Target, coenzyme PQQ synthesis protein D (PqqD) from Actinomycetes, possibly a single domain of it: MRVRQAPGVSVILLPDGRLALTSRLADSTFECAPPIAAMWIALRQHDGDCDAAAAMLAVLWQADPVHLRADMEVWIDELVDAGLLIVSH

Starting nanobody (VHH): EVQLVESGGGLVQAGGSLRLSCAASGFTLSDYVMGWYRQAPGKQRVVVASIYSGGYTDYPDSVKGRFTISRDNAKNTVYLQMNSLKPEDTAVYYCAKLHTVNGVTRVHWGQGTQVTVSS

Folding the sequences together gives this model.
Amino acid sequence: MRVRQAPGVSVILLPDGRLALTSRLADSTFECAPPIAAMWIALRQHDGDCDAAAAMLAVLWQADPVHLRADMEVWIDELVDAGLLIVSH
Amino acid sequence: EVQLVESGGGLVQAGGSLRLSCAASGFTLSDYVMGWYRQAPGKQRVVVASIYSGGYTDYPDSVKGRFTISRDNAKNTVYLQMNSLKPEDTAVYYCAKLHTVNGVTRVHWGQGTQVTVSS
């Protein structure tokens, strides 16, 4: 599965590790908790390849790769629903 | 339509006090986390007070004991009482409505009100 940043989204990494996102489709800002911010960065480093990003984060966090990939699916779904990510197959 | 309208900003001498108001429309204020944020020129917008739906409040150390968030549910209005103001409190102050789902928080901002603290 591959994802990309939606058009019209601005992204700022906050000093506390959160991610701030602004969409032209919304009249509001979105803030993501630090694990989701790290996922966003890992996805950009891997051209939106969700499996590659999950594999990298599982190593960095010493996490179970199956549970991490499942958590990422939930986070990706929230970001897609918010209009911040687009799924490519 | 969600609207947040801040008022009560202005110029005040150091050691002084101001009370900010945020009139909310389009939602029931007590159902959400409400916050006051501030942004100094060239700086990130940062939280200075939060009030949760159950009434619990939280503050960063930089303003704890000086700032108080409160609400009036009948008027659908949230307040920020600012005491013992310092020049470093100079910023645009924003009211915010926060809604979090699975670690993703949607933030709705007001237009902001300027607070300037002179030495």
């Amino acid at each position: 599965m591959r994802v990309r940043q939606a058009p019209g989204v601005s992204v700022i990494l906050l000093p506390d590790g959160r991610l701030a996102l602004t969409s032209r489709l919304a009249d509001s800002t979105f803030e993501c908790a630090p694990p989701i911010a790290a996922m966003w960065i890992a996805l950009r480093q891997h051209d939106g390849d969700c499996d590659a990003a999950a594999a990298m984060l599982a190593v960095l966090w010493q996490a179970d790769p199956v549970h991490l990939r499942a958590d990422m699916e939930v986070w990706i779904d929230e970001l897609v629903d918010a209009g911040l990510l687009i799924v490519s197959h | 339509e969600v609207q947040l309208v801040e008022s009560g900003g202005g110029l005040v001498q150091a050691g002084g006090s101001l009370r900010l108001s945020c009139a909310a429309s389009g939602f029931t204020l007590s159902d959400y986390v409400m916050g006051w944020y501030r942004q100094a020129p060239g700086k990130q917008r940062v939280v200075v007070a939060s009030i949760y739906s159950g009434g619990y409040t939280d503050y960063p150390d930089s303003v704890k004991g000086r700032f108080t968030i409160s609400r009036d549910n009948a008027k659908n209005t949230v307040y920020l009482q600012m005491n013992s103001l310092k020049p470093e409190d100079t910023a645009v102050y924003y009211c915010a409505k926060l809604h979090t789902v699975n670690g993703v928080t949607r933030v709705h901002w007001g237009q902001g009100t300027q607070v300037t603290v002179s030495s």

The site combined a target strand, including Ser28 to Cys32, with the following loop residue Ala33 and a helix bearing Val74, Glu78 and Leu79. The binder's CDR3 ran alongside the strand, with Gly103, Thr105 and Val107 making backbone hydrogen bonds to target Ala33, Glu31 and Thr29, respectively. Binder Val101, Asn102 and Val104 rested against the helix.

Numbering is sequential along each chain and follows no antibody scheme. All structures and binding effects were computed by a structure prediction model, and none was measured. Each mutant was made from and compared with the current lead, initially the starting nanobody.

## Mutant 1

Thr105Met/Arg106Lys, in CDR3, was strongly disfavored by the calculation. Thr105 had paired with the backbone of target Glu31, while Arg106 had hydrogen-bonded to target Ser28 and lain against Phe30. The mutant could not be placed reliably, and neither swap could be blamed alone.

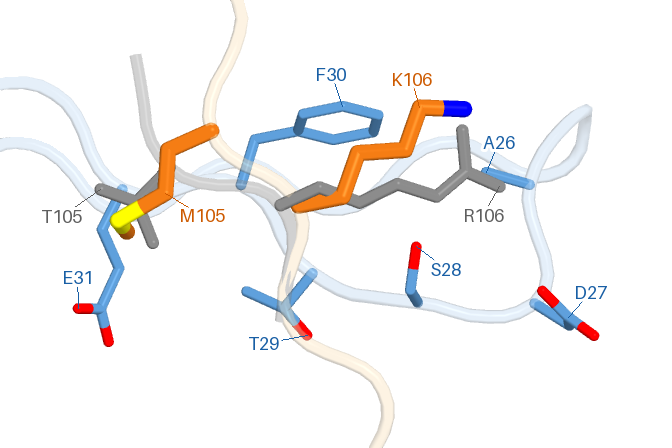
Thr105Met/Arg106Lys overlaid on the lead's pose near target Ser28, Phe30 and Glu31, with old side chains gray, new ones orange and target residues blue. Dashes in these pictures mark polar contacts in a single prediction; the description keeps to bonds found in a majority of the models.

## Mutant 2

Gly103Ala was predicted to weaken binding greatly. The glycine had bonded to the backbone of target Ala33, and no dependable pose emerged without it. This close approach may leave no room for a methyl group, or may require backbone angles that suit only glycine.

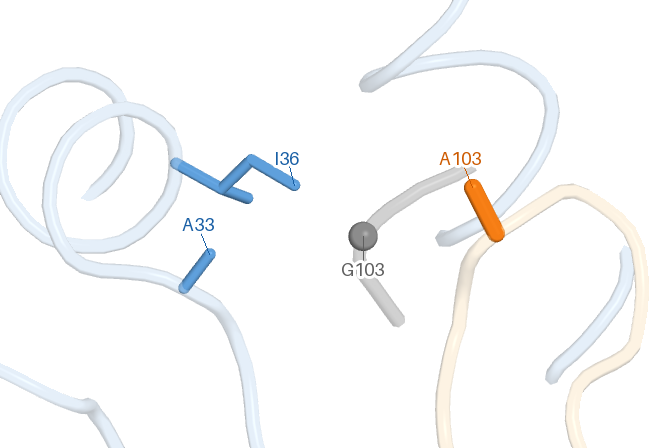
Gly103Ala superimposed on the lead's pose beside target Ala33 and Ile36.

## Mutant 3

With Tyr56Ser/Val101Arg, computed binding went up, and this mutant became the current lead. Position 56, in CDR2, had no steady target contact before or after. In CDR3, Arg101 kept valine's packing against target Glu78 and added a salt bridge to it. Elsewhere, binder Thr105 began packing against target Glu31, and Arg106 lost its hydrogen bond to target Ser28. Charge pairing was a plausible contributor, though this mutant did not separate the swaps.

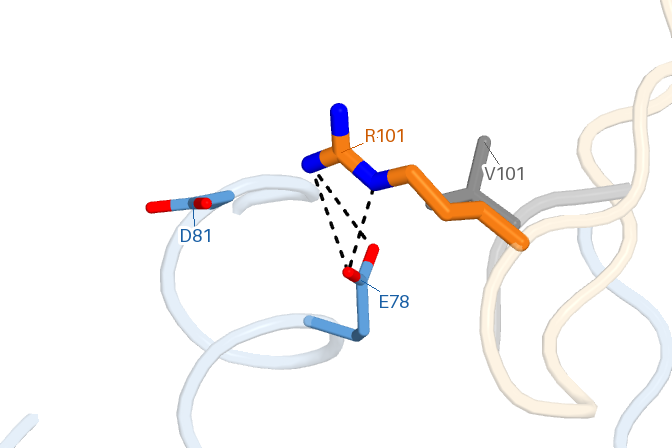
Val101Arg with target Glu78 and Asp81.

## Mutant 4

Asn102Arg was expected to reduce affinity sharply. This CDR3 asparagine had nestled against target Val74 and Glu78 and hydrogen-bonded to the latter, whereas the mutant's placement was uncertain. Despite the nearby negative charge, arginine was perhaps too long to replace a compact amide.

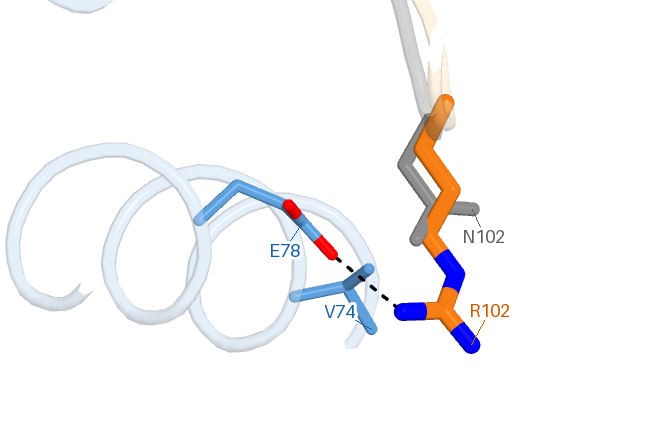
Asn102Arg with target Val74 and Glu78.

## Mutant 5

Arg101Val/Val107Ile left computed binding about unchanged, so the lead was retained. The salt bridge to target Glu78 disappeared, while Ile107 kept valine's backbone bond to target Thr29 and its packing against Thr29 and Glu31. Binder Arg106 gained a hydrogen bond and packing with target Ser28, and Val104 lost touch with target Phe30. These gains and losses may have cancelled, or the salt bridge may have been worth little.

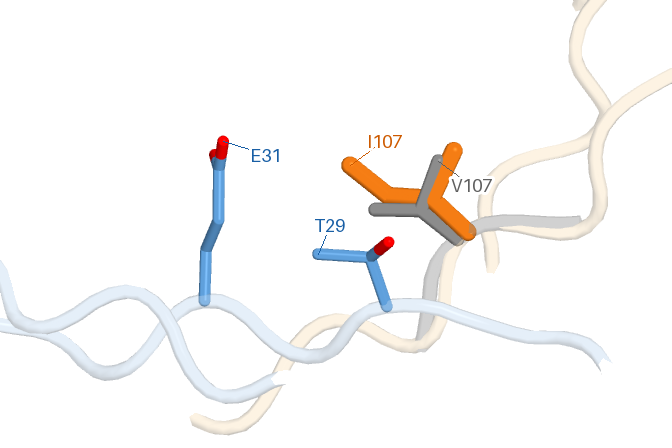
Val107Ile with target Thr29 and Glu31.

## Mutant 6

The calculation heavily disfavored Asn102Met/Arg106Gln. Methionine lacked the amide that had bonded to target Glu78, and glutamine offered less surface than arginine to cover target Phe30. Without a trustworthy pose, either loss remained a possible cause.

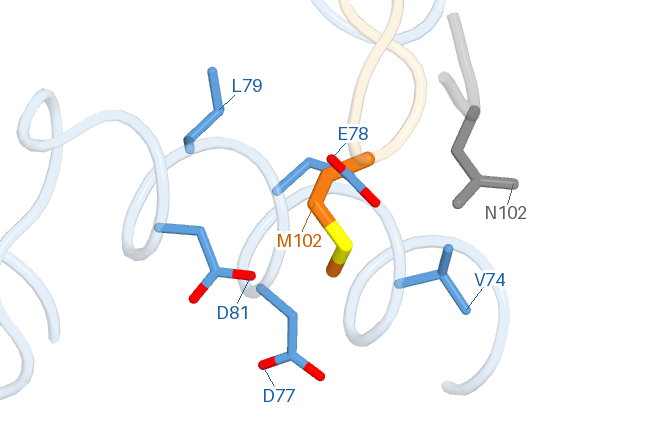
Asn102Met laid onto the lead's pose near target Val74, Glu78 and Leu79.

## Mutant 7

Tyr52Gly, in CDR2, was predicted to boost binding and was carried forward. Neither residue touched the target consistently, so the contacts did not explain why removing the aromatic ring helped.

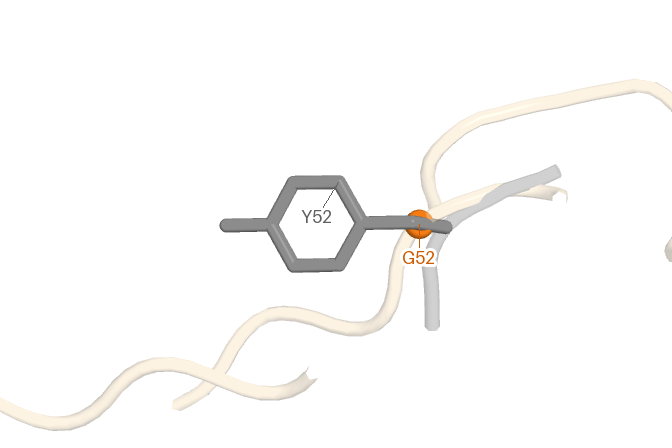
Tyr52Gly, with no target residue near enough to draw.

## Mutant 8

Computed binding fell steeply with Arg101Tyr/Thr105Ala. Tyrosine could not supply the charge that had paired with target Glu78, and alanine trimmed a side chain that had leaned on target Glu31. The complex became uncertain, and the two effects were not separable here.

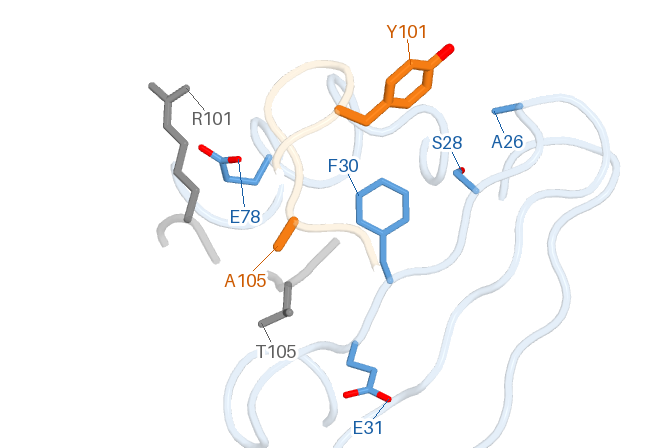
Arg101Tyr/Thr105Ala overlaid on the lead's pose near target Phe30, Glu31 and Glu78.

## Mutant 9

Arg106Tyr was predicted to diminish binding severely. Arginine had lain against target Phe30, and although tyrosine might seem a natural partner for that ring, no reliable arrangement resulted. Arginine's flexible reach or its charge, near the acidic target helix, may have mattered.

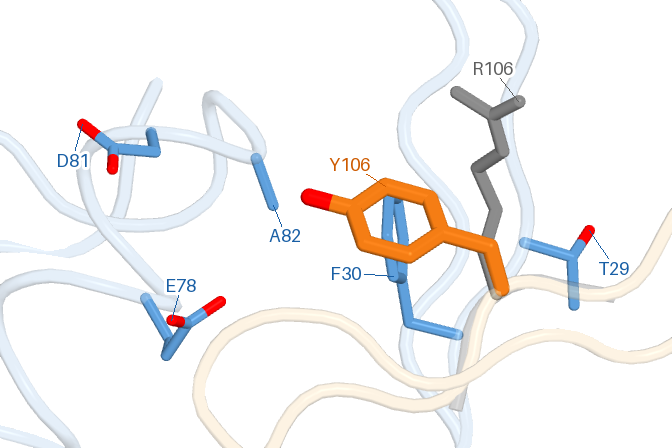
Arg106Tyr superimposed on the lead's pose near target Phe30, Glu78 and Asp81.

## Mutant 10

Thr105Ala alone was strongly disfavored by the calculation. Alanine could in principle keep the backbone bond to target Glu31, yet the binder lost its well-defined pose. Threonine's packing against Glu31, or the preference of its branched side chain for an extended strand, probably supported the pairing. This swap could have sufficed to explain mutant 8.

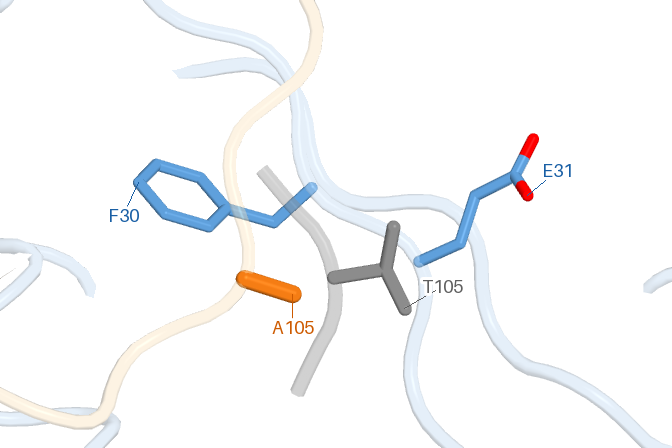
Thr105Ala laid onto the lead's pose beside target Phe30 and Glu31.

## Mutant 11

Arg101Gln was expected to reduce affinity. Glutamine only grazed target Glu78, giving up both the salt bridge and the close packing. Valine had kept that packing in mutant 5, which suggested that more than charge was lost here.

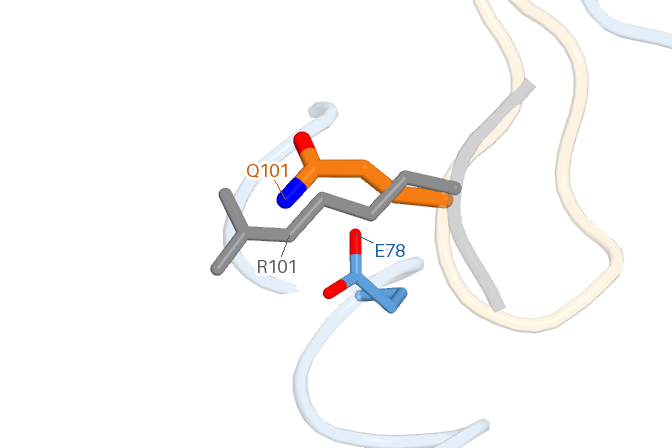
Arg101Gln with target Glu78.

## Mutant 12

For Val104Leu/Val107Met, computed binding went down. Val104 had sat among target Phe30, Cys32, Glu78 and Leu79, between strand and helix, and leucine lost the Phe30 contact. Met107 preserved valine's contacts, but target Glu31 lost its hydrogen bond from binder framework Tyr37 and its packing with binder Thr105. Either longer side chain could have disturbed the fit.

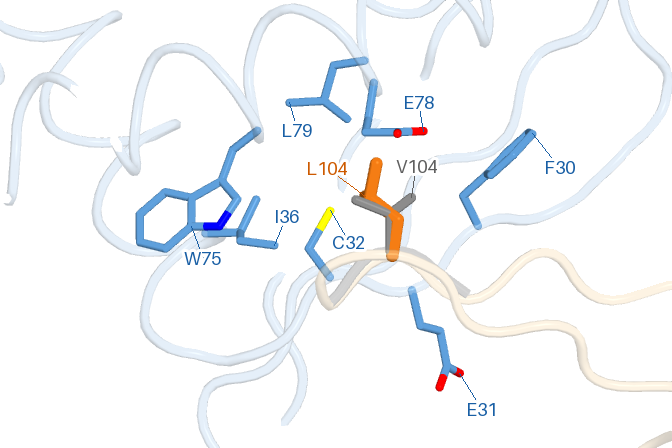
Val104Leu among target Phe30, Cys32, Glu78 and Leu79.

## Mutant 13

Arg101Gly/Val107Leu was predicted to weaken binding drastically. Glycine removed the side chain that had engaged target Glu78, and leucine replaced a strand-favoring valine next to target Thr29 and Glu31. A looser CDR3 was one possible reading, but the pose was too uncertain to tell.

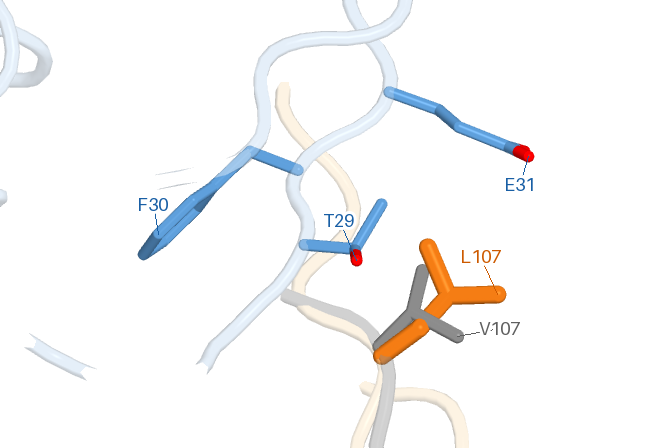
Val107Leu with target Thr29, Phe30 and Glu31.

## Mutant 14

Thr105Tyr sent computed binding far down. Threonine had met target Glu31 through both backbone bonding and packing, while tyrosine yielded no credible placement. Since alanine had also fared badly, the position appeared to depend on threonine's particular shape or polarity.

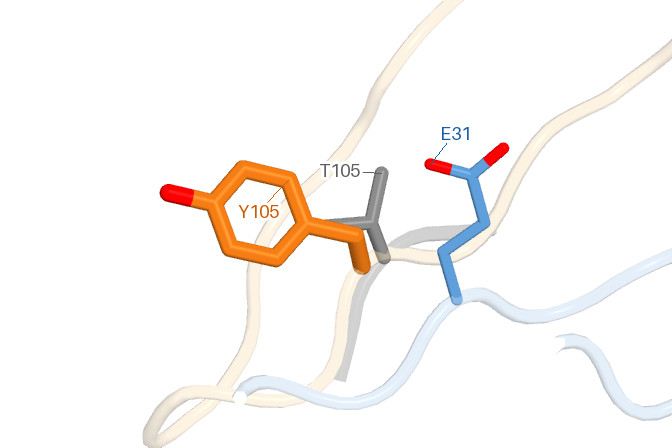
Thr105Tyr with target Glu31.

## Mutant 15

Gly103Ala/Val107Pro was expected to reduce affinity greatly. Proline lacks the backbone NH used in strand pairing, so it probably suited the position opposite target Thr29 poorly. No reliable pose was available to check this, and Gly103Ala had already been very costly alone in an earlier lead.

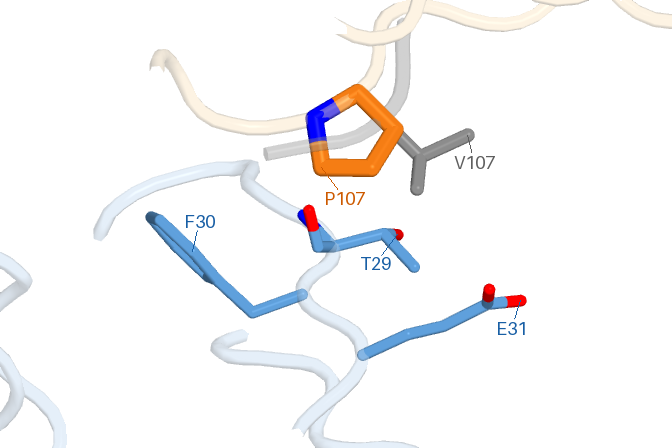
Val107Pro overlaid on the lead's pose beside target Thr29, Phe30 and Glu31.

## Mutant 16

Val33Ala, in the binder's CDR1, was favored by the calculation and joined the current lead. Neither valine nor the smaller alanine made a lasting target contact, leaving the gain without a direct explanation.

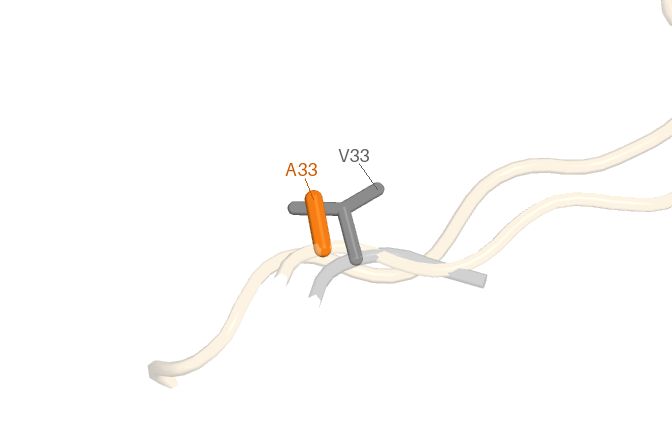
Binder Val33Ala, with no target residue within drawing range.

## Mutant 17

A large drop in computed binding followed Val104His/Thr105Asn. Histidine put a bigger, polar ring where valine had fitted among target Phe30, Cys32, Glu78 and Leu79. Asparagine, a poorer strand former, replaced the threonine paired with target Glu31. Either could account for the failure to find a convincing pose.

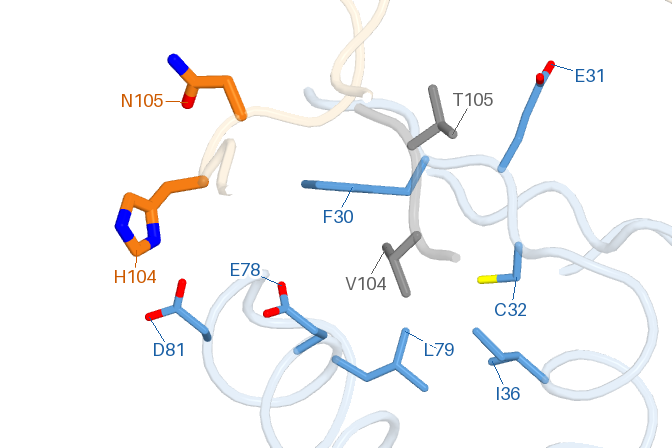
Val104His/Thr105Asn superimposed on the lead's pose near target Phe30, Glu31, Cys32 and Leu79.

## Mutant 18

Val107Tyr was predicted to diminish binding. Tyrosine kept the backbone bond to target Thr29, lay against Thr29 and Glu31, and added a hydrogen bond to Glu31. However, binder Tyr37 lost its own bond and packing with that glutamate, and binder Val104 parted from target Phe30. The new contacts apparently came at the expense of more useful ones.

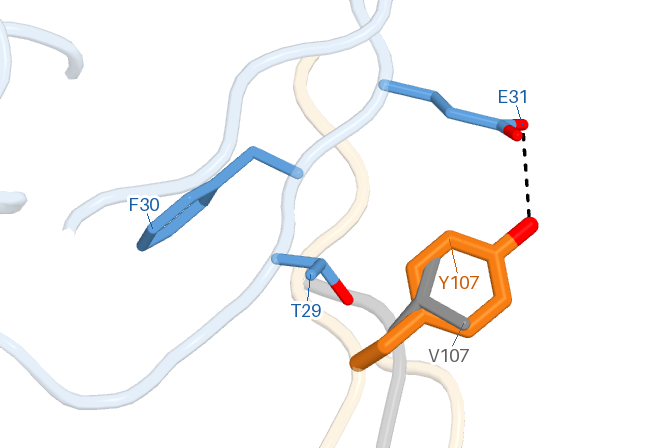
Val107Tyr with target Thr29, Phe30 and Glu31.

## Mutant 19

Leu29Phe/Gly54Asp was predicted to strengthen binding, and both swaps were kept. Binder positions 29 in CDR1 and 54 in CDR2 had no persistent target contact in either form. The contacts revealed neither which swap helped nor why.

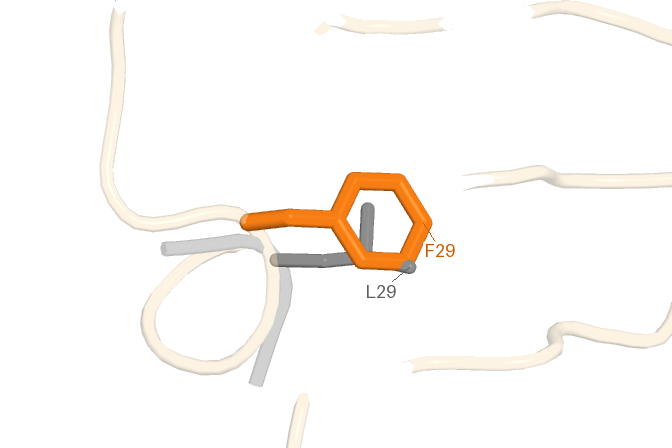
Binder Leu29Phe, with no target residue close enough to show.

## The resulting design

Mutant 19 was the best overall, with computed binding far above that of the start. It carried Leu29Phe/Val33Ala/Tyr52Gly/Gly54Asp/Tyr56Ser/Val101Arg.

Final sequence: EVQLVESGGGLVQAGGSLRLSCAASGFTFSDYAMGWYRQAPGKQRVVVASIGSDGSTDYPDSVKGRFTISRDNAKNTVYLQMNSLKPEDTAVYYCAKLHTRNGVTRVHWGQGTQVTVSS

Its interface was predicted with confidence. Alongside CDR3, the binder's framework contributed Tyr37 against target Glu31, Gln44 against target Ile12 and Trp109 against target Thr29.

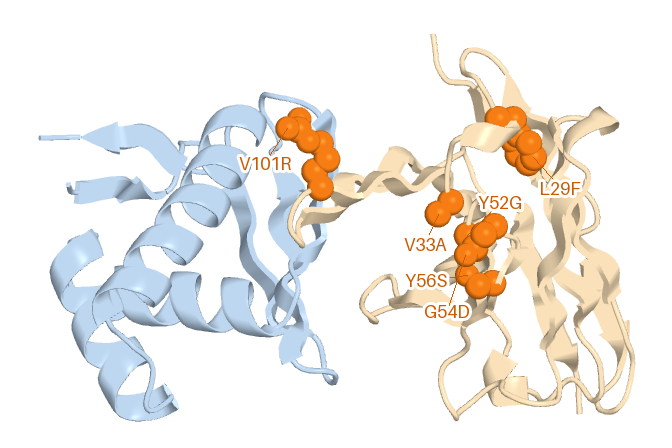
The whole final complex, with the target pale blue, the binder pale orange and side chains that differ from the start as orange spheres.

## What this target wants

The predictions favored a CDR3 that paired its backbone with the target from Thr29 to Ala33 while reaching across to the helix. Along the strand, they preferred glycine at binder position 103, threonine at 105 and valine at 107, where the similarly branched isoleucine appeared tolerable. Target Phe30 was best served by binder Arg106 and by compact, hydrophobic Val104, wedged between strand and helix. At target Glu78, the preference was for a short hydrogen-bonding amide, binder Asn102, and a well-packed residue at 101, where arginine also supplied a salt bridge.

The calculations argued against adding a side chain at binder position 103, shrinking or enlarging Thr105, lengthening Asn102, or placing tyrosine at 106 or 107. Larger residues at 104 were also disfavored, though tested only alongside other swaps. Every predicted gain included a CDR1 or CDR2 swap with no steady target contact, so the predictions favored varying those loops while preserving binder residues 102 to 107.